# Fitting a minibinder to the loops of a DUF4326 protein

The binder covers a patch of loops on a DUF4326 domain-containing protein from Actinomycetes. Several arginines give this surface a positive charge, while tryptophan, tyrosine, methionine and proline offer places for nonpolar contact. Every structure and outcome here comes from a computer prediction rather than a measurement, and real binding may differ.

Target sequence: MNAPRRIERKRRRGWRMPAGAVYVGRPSEWGNPFRITRSSDWHGLSGSWFLLDDQGTTYHPDEDTQRSARQKATDLYADWVAHPGDHGGDAPTRDRIRQELAGRDLVCWCPRREPCHADVLLDIANSNGPLTLRTGRDAELHFPRLPHGPPGEPV

Starting minibinder, 66 residues: MKVYSMKDGDEGAVMVQDKDGRVLIAELFVDPEDDEPYIAVTVSSDMSDEDAEEYKRIALEKLKQL

Here is the predicted structure of the unmutated complex.
């Protein structure tokens, strides 16, 4: 396979990470610090989706769905890499992403058809464009809102 | 060898990385449906069995300490 891809890590016993792939979930240095969380109402009924960073800041997806929360977490990660001072912490630099991740398959927990910060890392690592690459919501590094996601997935 | 860890409530993870970038990840998660803790271990396919056993022991011990 010539183009690097995102690989979903399976919890199945015996599943092993392919040689040469890089794990990019938490707690690796490539992990997304914007954690998807779900509040629960009293009595255990489903609550609202939100995201929480390591500083305790909450963020809300555009819609109250898991897919929208995943998209928000991905957008926040892209913005963090693009503007690391805005969110605190030590975001990986674009130079390091290119040096260490270019050409490598990336392993994460996210389902293949769902938004994931690994897609941000793939785009940055394997982009040969100049400084026109941007990140963040509605930035030049655009991730589709998955109109072609698997049937039945929430939007 | 580098060891990374995180804790999130009753869940946690430890990643052991060798100098060649191979990893072993031990993750503790709790499935509310089963009401039981689960430990999932993921290992790079090119890690030797000897290293995998040693790194698993290290990761599991640190996971218990979180």
């Amino acid at each position: 396979m010539n183009a690097p891809r995102r690989i979903e890590r399976k919890r199945r016993r015996g599943w092993r990470m392919p040689a040469g792939a890089v794990y990019v979930g938490r707690p690796s240095e490539w992990g997304n610090p914007f954690r998807i969380t779900r509040s629960s109402d009293w009595h255990g009924l489903s609550g609202s989706w939100f995201l929480l960073d390591d500083q305790g800041t909450t963020y809300h997806p555009d819609e109250d769905t898991q897919r929208s929360a995943r998209q928000k977490a991905t957008d926040l990660y892209a913005d963090w890499v693009a503007h690391p001072g805005d969110h605190g912490g030590d975001a990986p630099t674009r130079d390091r992403i290119r040096q260490e991740l270019a050409g490598r398959d990336l392993v994460c927990w996210c389902p293949r058809r769902e938004p994931c910060h690994a897609d941000v890392l793939l785009d940055i690592a394997n982009s040969n464009g100049p400084l026109t690459l941007r990140t963040g919501r509605d930035a030049e590094l655009h991730f589709p809102r998955l109109p072609h996601g698997p049937p039945g997935e929430p939007v | 060898m580098k060891v990374y860890s995180m804790k999130d409530g009753d869940e946690g993870a430890v990643m052991v990385q060798d100098k060649d970038g191979r990893v072993l990840i031990a993750e503790l998660f709790v499935d509310p449906e089963d009401d039981e803790p689960y430990i999932a271990v993921t290992v790079s396919s090119d890690m030797s069995d000897e290293d995998a056993e040693e790194y698993k022991r290290i990761a599991l011990e640190k996971l218990k300490q979180l």

The binder lays four strands across the patch. Its Tyr4, Met6 and Ala13, on strands 1 and 2, gather around the target's Pro27. On strand 3, its Glu27 forms salt bridges with the target's Arg9 and Arg11. Strand 4 and the following loop run beside the target from Trp15 to Ala19. Each mutant is compared with its parent, the best design up to that point.

## Strand 4, its loop and the proline patch

The first mutant combines A40V, T42I and S44N, and it is expected to be a weaker binder than the starting design. In the parent, Ala40 rests against the target's Arg11, Thr42 hydrogen-bonds to the target's Arg9, and the Ser44 backbone bonds to the target's Arg16. Isoleucine lacks threonine's hydroxyl, which may matter, but the mutant cannot be placed reliably on the target, so the cause stays open.

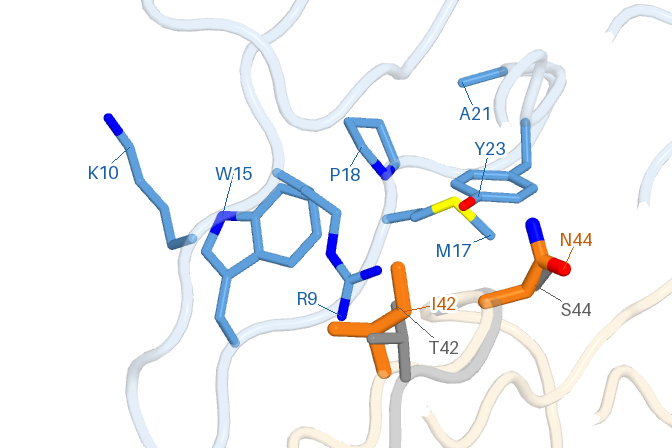
T42I and S44N near the target's Arg9, Trp15 and Met17, with old side chains in gray, new ones in orange and target residues in blue. Only one of the repeated predictions is pictured each time, with dashes for its possible hydrogen bonds; a bond that most other predictions lack is treated as absent in the text.

With A13V and S44F, a much weaker binder is expected. Both mutations add bulk, one beside the target's Pro27 and the other in the loop after strand 4. Crowding is plausible, though the prediction offers no dependable arrangement in which to check it.

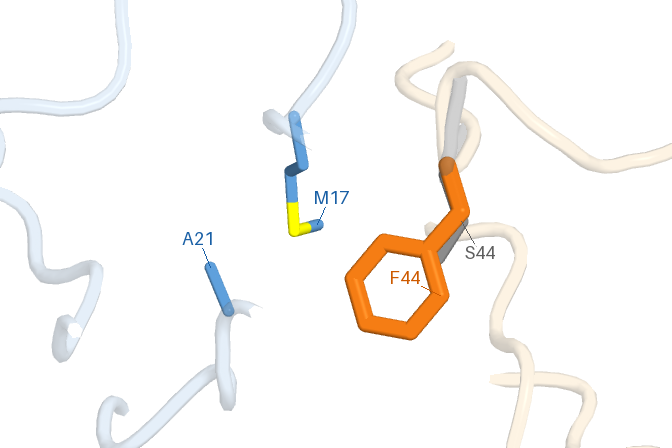
S44F beside the target's Met17 and Ala21.

A13L, I25V and D46W together are also expected to give a much weaker binder. The parent's Ile25 touches the target's Arg9 and Tyr23, and its Asp46 touches the target's Ala19. The new contacts are again uncertain. Both large losses involve enlarging the binder's Ala13, which hints at limited room there, but neither isolates that change.

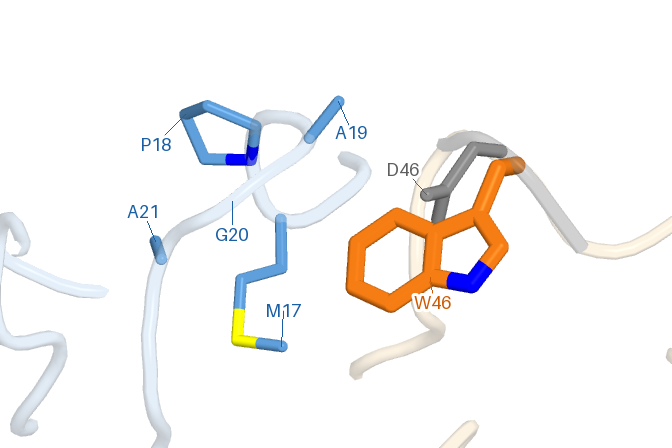
D46W with the target's loop from Met17 to Ala21.

## Strand 3 and the arginine pair

F29Y alone is expected to make a stronger binder, and this mutant becomes the parent. The ring lies against the target's Arg11 both before and after. Tyrosine's hydroxyl may make it a better neighbor for a charged group, but no new hydrogen bond appears to explain the gain.

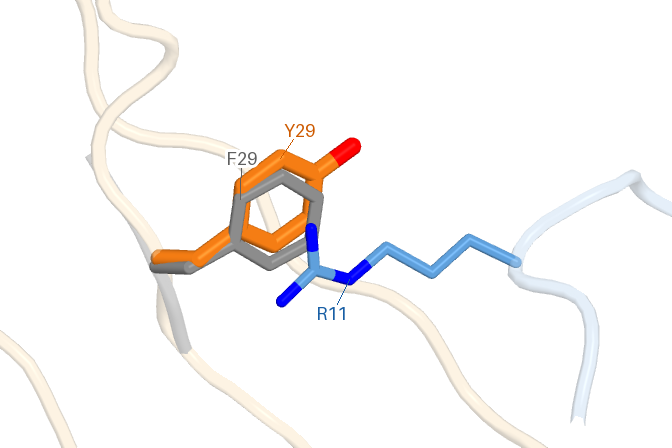
F29Y next to the target's Arg11.

Pairing M6E with E27H yields a mutant expected to be a weaker binder. The new Glu6 forms a salt bridge with the target's Arg26 but gives up methionine's contact with the target's Pro27. The new His27 hydrogen-bonds to the target's Tyr23 and Arg26 backbone, while the salt bridges to the target's Arg9 and Arg11 disappear. A mostly neutral histidine is probably a poor substitute for an acid between two arginines, although either mutation could contribute.

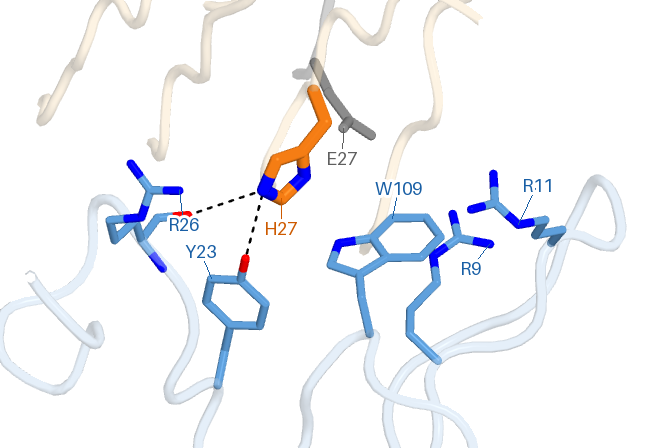
E27H among the target's Arg9, Arg11, Tyr23, Arg26 and Trp109.

## Across strands 3 and 4

The mutant carrying I25L and V43Y is expected to be a much stronger binder, and both mutations are carried forward. The binder's Leu25 stays on the target's Tyr23 and exchanges the target's Arg9 for Met17. Its Tyr43 keeps valine's contact with the target's Arg16 and the backbone hydrogen bond with Met17, then adds a hydrogen bond to Arg16. Next door, the binder's Thr42 shifts its hydrogen bond from the target's Arg9 to the Trp15 backbone. Tyrosine can offer an arginine both a flat face and a polar tip, but this pair does not show how the credit divides.

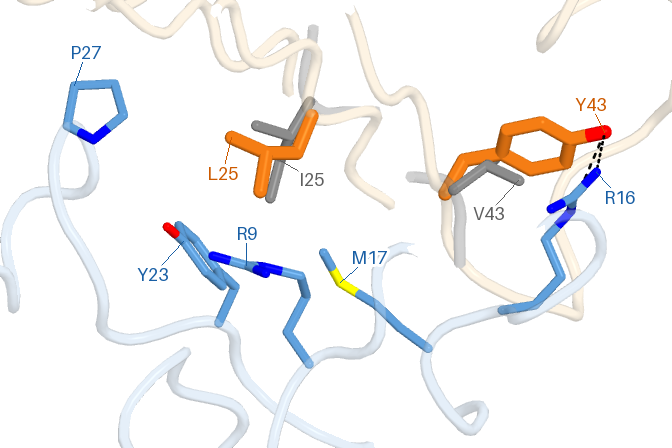
I25L and V43Y with the target's Arg9, Arg16, Met17 and Tyr23.

A weaker binder is expected from L25V, Y29F and Y43R. The shorter Val25 touches the target's Arg9 instead of Met17, and Phe29 undoes the binder's earlier gain. The new Arg43 puts a positive charge close to the target's Arg16 and loses the hydrogen bond to it. Any of these could hurt, and a new salt bridge from the binder's Asp8 to the target's Arg35 evidently does not compensate.

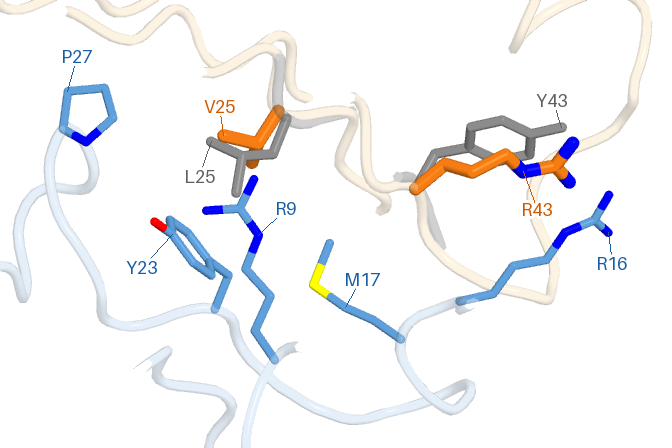
Y43R and L25V near the target's Arg9, Arg16, Met17 and Tyr23.

On its own, Y43P is expected to produce a weaker binder. Proline still touches the target's Arg16 and keeps the backbone bond with Met17, presumably through its carbonyl. However, the hydrogen bond to Arg16 goes, as does the one from the binder's Thr42 to the target's Trp15. This suggests that tyrosine supplies something beyond simple contact and backbone pairing.

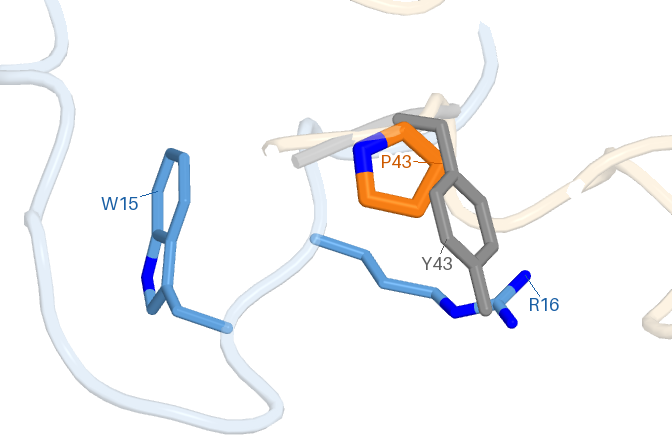
Y43P beside the target's Trp15 and Arg16.

D8E and E27D make a mutant that is expected to be a weaker binder. Both preserve charge. The longer Glu8 adds a salt bridge with the target's Arg35 to an existing one with Arg26, and the binder's Asp27 still bridges the target's Arg9 and Arg11. The losses lie elsewhere: the binder's Leu25 leaves the target's Met17, and its Thr42 loses the bond to the target's Trp15. Perhaps the shorter acid reaches its partners only by shifting the sheet.

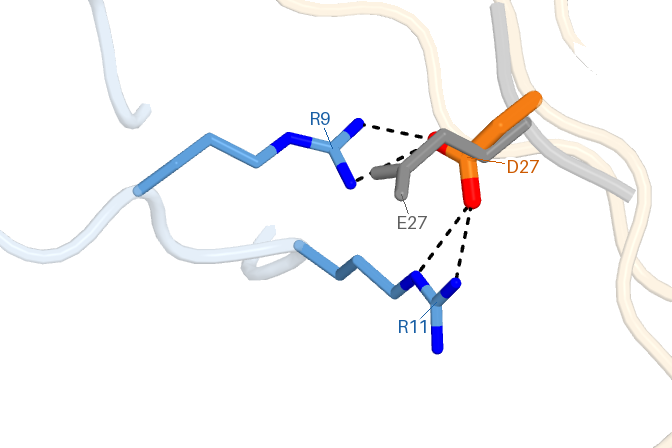
E27D with the target's Arg9 and Arg11.

When A40M accompanies Y43A, the expectation is a much weaker binder. The binder's Met40 touches the target's Arg11, as alanine does in the parent. Its Ala43 keeps the backbone bond with the target's Met17 but no longer touches Arg16, and its Thr42 again loses the bond to the target's Trp15. Leaving the arginine uncovered is a likely cost, though methionine's bulk may add to it.

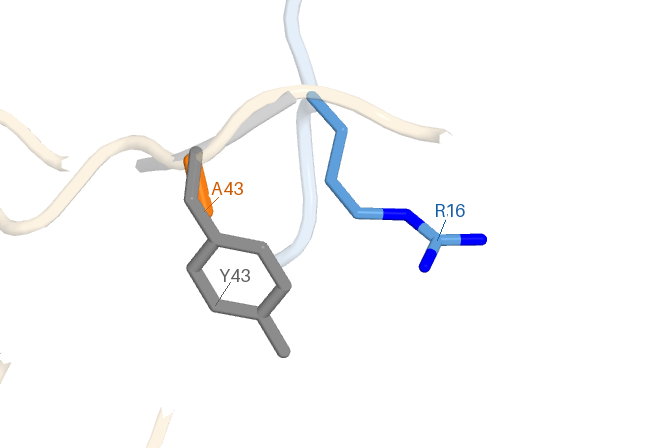
Y43A next to the target's Arg16.

The L25F and E27G mutant is expected to be a much weaker binder. Glycine removes the acid that pairs with the target's Arg9 and Arg11, and it tends to destabilize strands. Phenylalanine needs more room than leucine beside the target's Met17 and Tyr23. These are chemical inferences only, since the mutant's position on the target is unresolved.

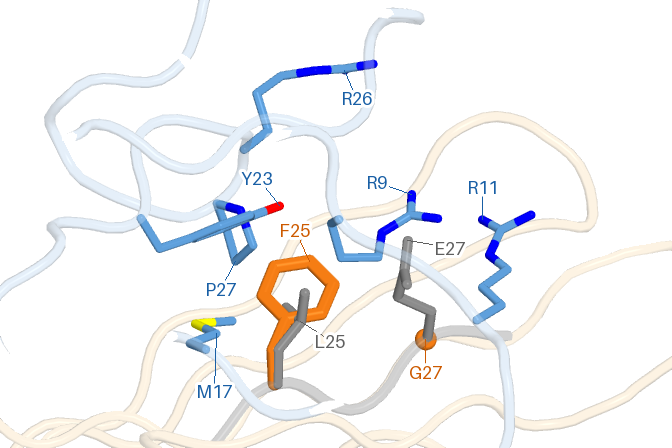
L25F and E27G, overlaid on the parent's pose, near the target's Arg9, Arg11, Met17 and Tyr23.

## The loop and the arginine-facing side chains

Y29H with S45A is expected to be a much weaker binder. The binder's His29 stays against the target's Arg11 and even gains a hydrogen bond to it. Its Ala45 keeps the backbone pairing with the target's Met17 and adds a backbone bond to Arg16, but it lacks the hydroxyl through which serine bonds to the target's Met17 and Ala19 backbones. The loss could reflect that missing hydroxyl, the replacement of tyrosine, or both.

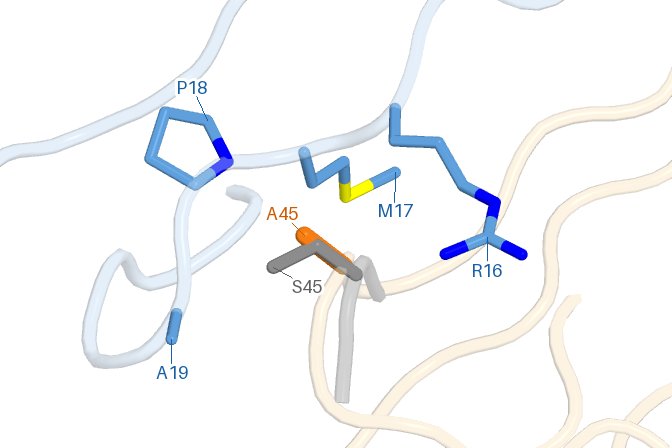
S45A along the target's Arg16, Met17, Pro18 and Ala19.

For Y43E, the expected result is a weaker binder. Glutamate lies against the target's Arg16 and forms a salt bridge with it, yet the binder's Thr42 loses its bond to the target's Trp15, as with every other replacement of this tyrosine. The ring may help seat the strand in a way that an opposite charge cannot.

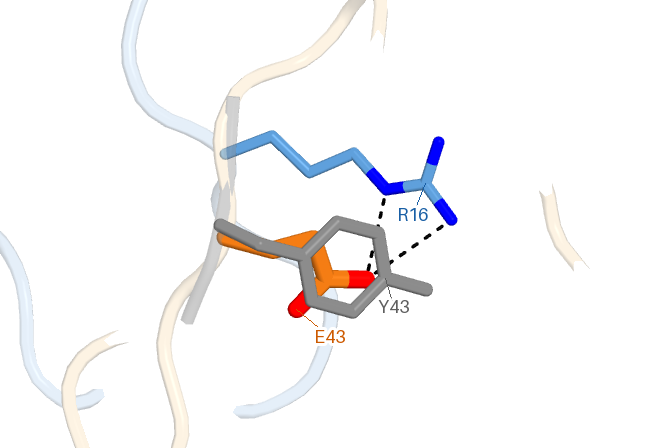
Y43E beside the target's Arg16.

Combining S5L, Y29W and A40E is expected to give a much weaker binder. Binder position 5 only grazes the target's Pro27 in either form. The new Trp29 reaches the target's Trp109 as well as Arg11, and the new Glu40 bridges the target's Arg9 and Arg11. Meanwhile, the binder's Glu27 loses its own bridge to Arg11. The two acids may compete for the same partners, or the larger side chains may crowd one another.

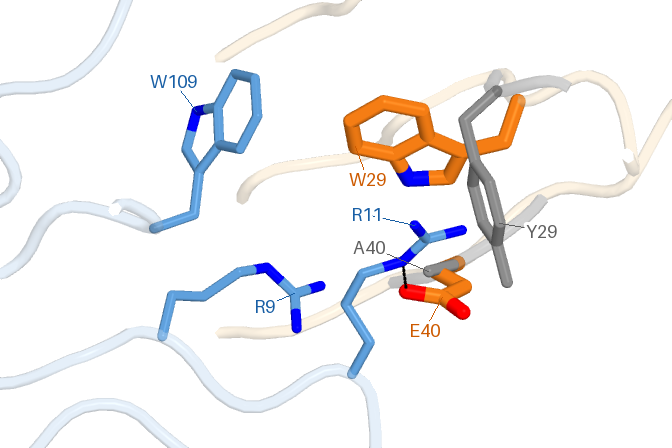
A40E and Y29W with the target's Arg9, Arg11 and Trp109.

The mutant with V23A, V30I and S44N is expected to be a stronger binder, and it becomes the parent. Binder position 23 only brushes the target's Met17, and position 30 has no consistent target contact before or after. Where serine is marginal, the new Asn44 settles against the target's Met17 and hydrogen-bonds to the backbones of Pro18 and Ala21. That makes it the likeliest contributor, even as the binder's Leu25 and Thr42 lose touch with Met17. Still, S44N is not isolated, and it also occurs in the first mutant, where different companions and a different parent give the opposite outcome.

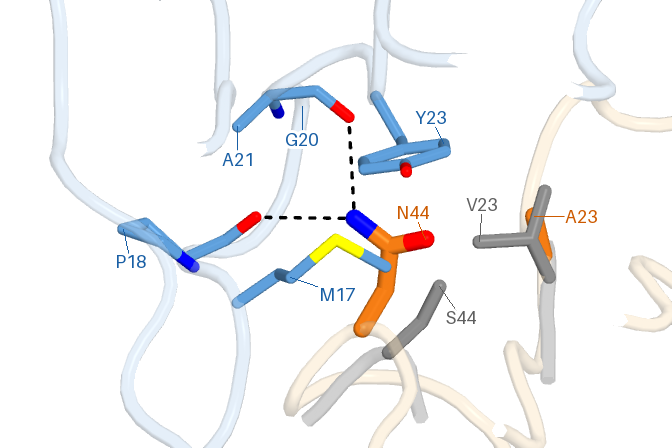
S44N and V23A near the target's Met17, Pro18, Ala21 and Tyr23.

## Strands 1 and 3

Y4F is expected to bind about as well as the parent, which is retained. Either ring rests on the target's Pro27, so the hydroxyl seems to add little at this nonpolar contact.

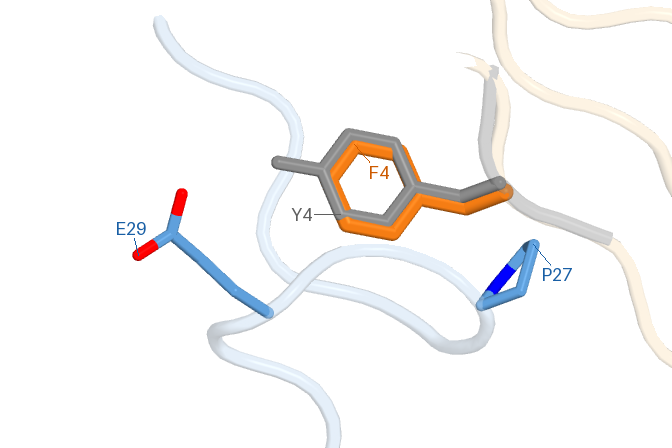
Y4F beside the target's Pro27 and Glu29.

E27Y is expected to make a much weaker binder. Tyrosine touches the target's Arg9, Arg11 and Trp109 and hydrogen-bonds to Arg9, but the salt bridges vanish, and the binder's Ala40 loses contact with Arg11. This single mutation is the clearest sign that aromatic contact cannot replace the acid here.

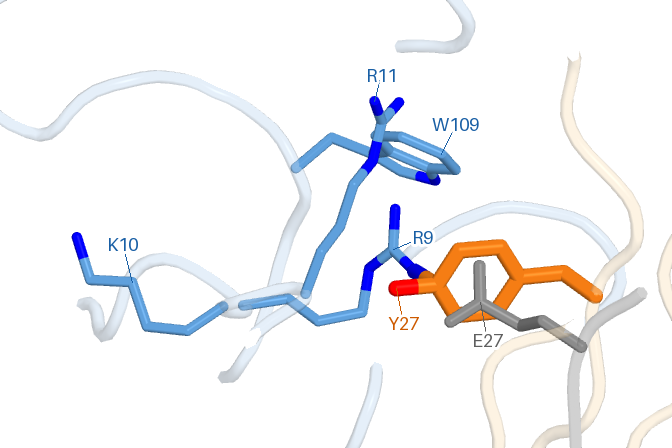
E27Y among the target's Arg9, Arg11 and Trp109.

## The whole interface

The best design carries V23A, I25L, F29Y, V30I, V43Y and S44N. It is expected to be a much stronger binder than the starting design, and its interface is predicted with confidence.

Final sequence: MKVYSMKDGDEGAVMVQDKDGRALLAELYIDPEDDEPYIAVTYNSDMSDEDAEEYKRIALEKLKQL

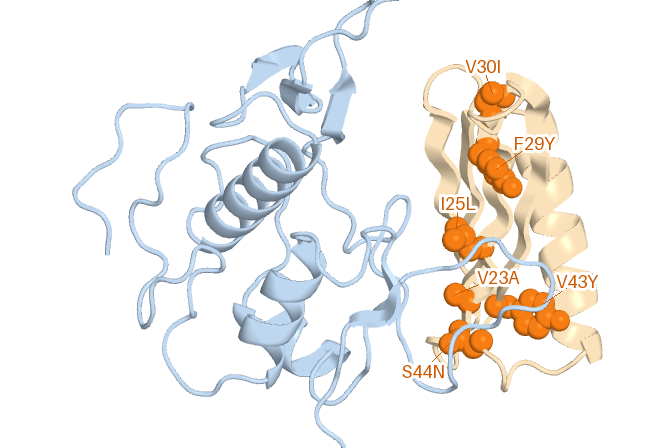
The final complex, with the target in pale blue, the binder in pale orange and side chains that differ from the start as orange spheres.

The predictions favor a binder that meets the target's arginines in different ways. Glutamate at binder position 27 pairs with the target's Arg9 and Arg11, while tyrosines at 29 and 43 lie against the target's Arg11 and Arg16, respectively. The binder's small polar Thr42, Asn44 and Ser45 bond to the target's loop backbone. Leucine at 25 covers the target's Tyr23, and either tyrosine or phenylalanine at 4 covers the target's Pro27.

The predictions disfavor replacing the binder's Glu27 or Tyr43, even when the substitute makes an attractive new bond. With less certainty, because these mutations come in groups, they also argue against enlarging its Ala13 or Ala40, putting a large ring at 44, or removing the hydroxyl at 45.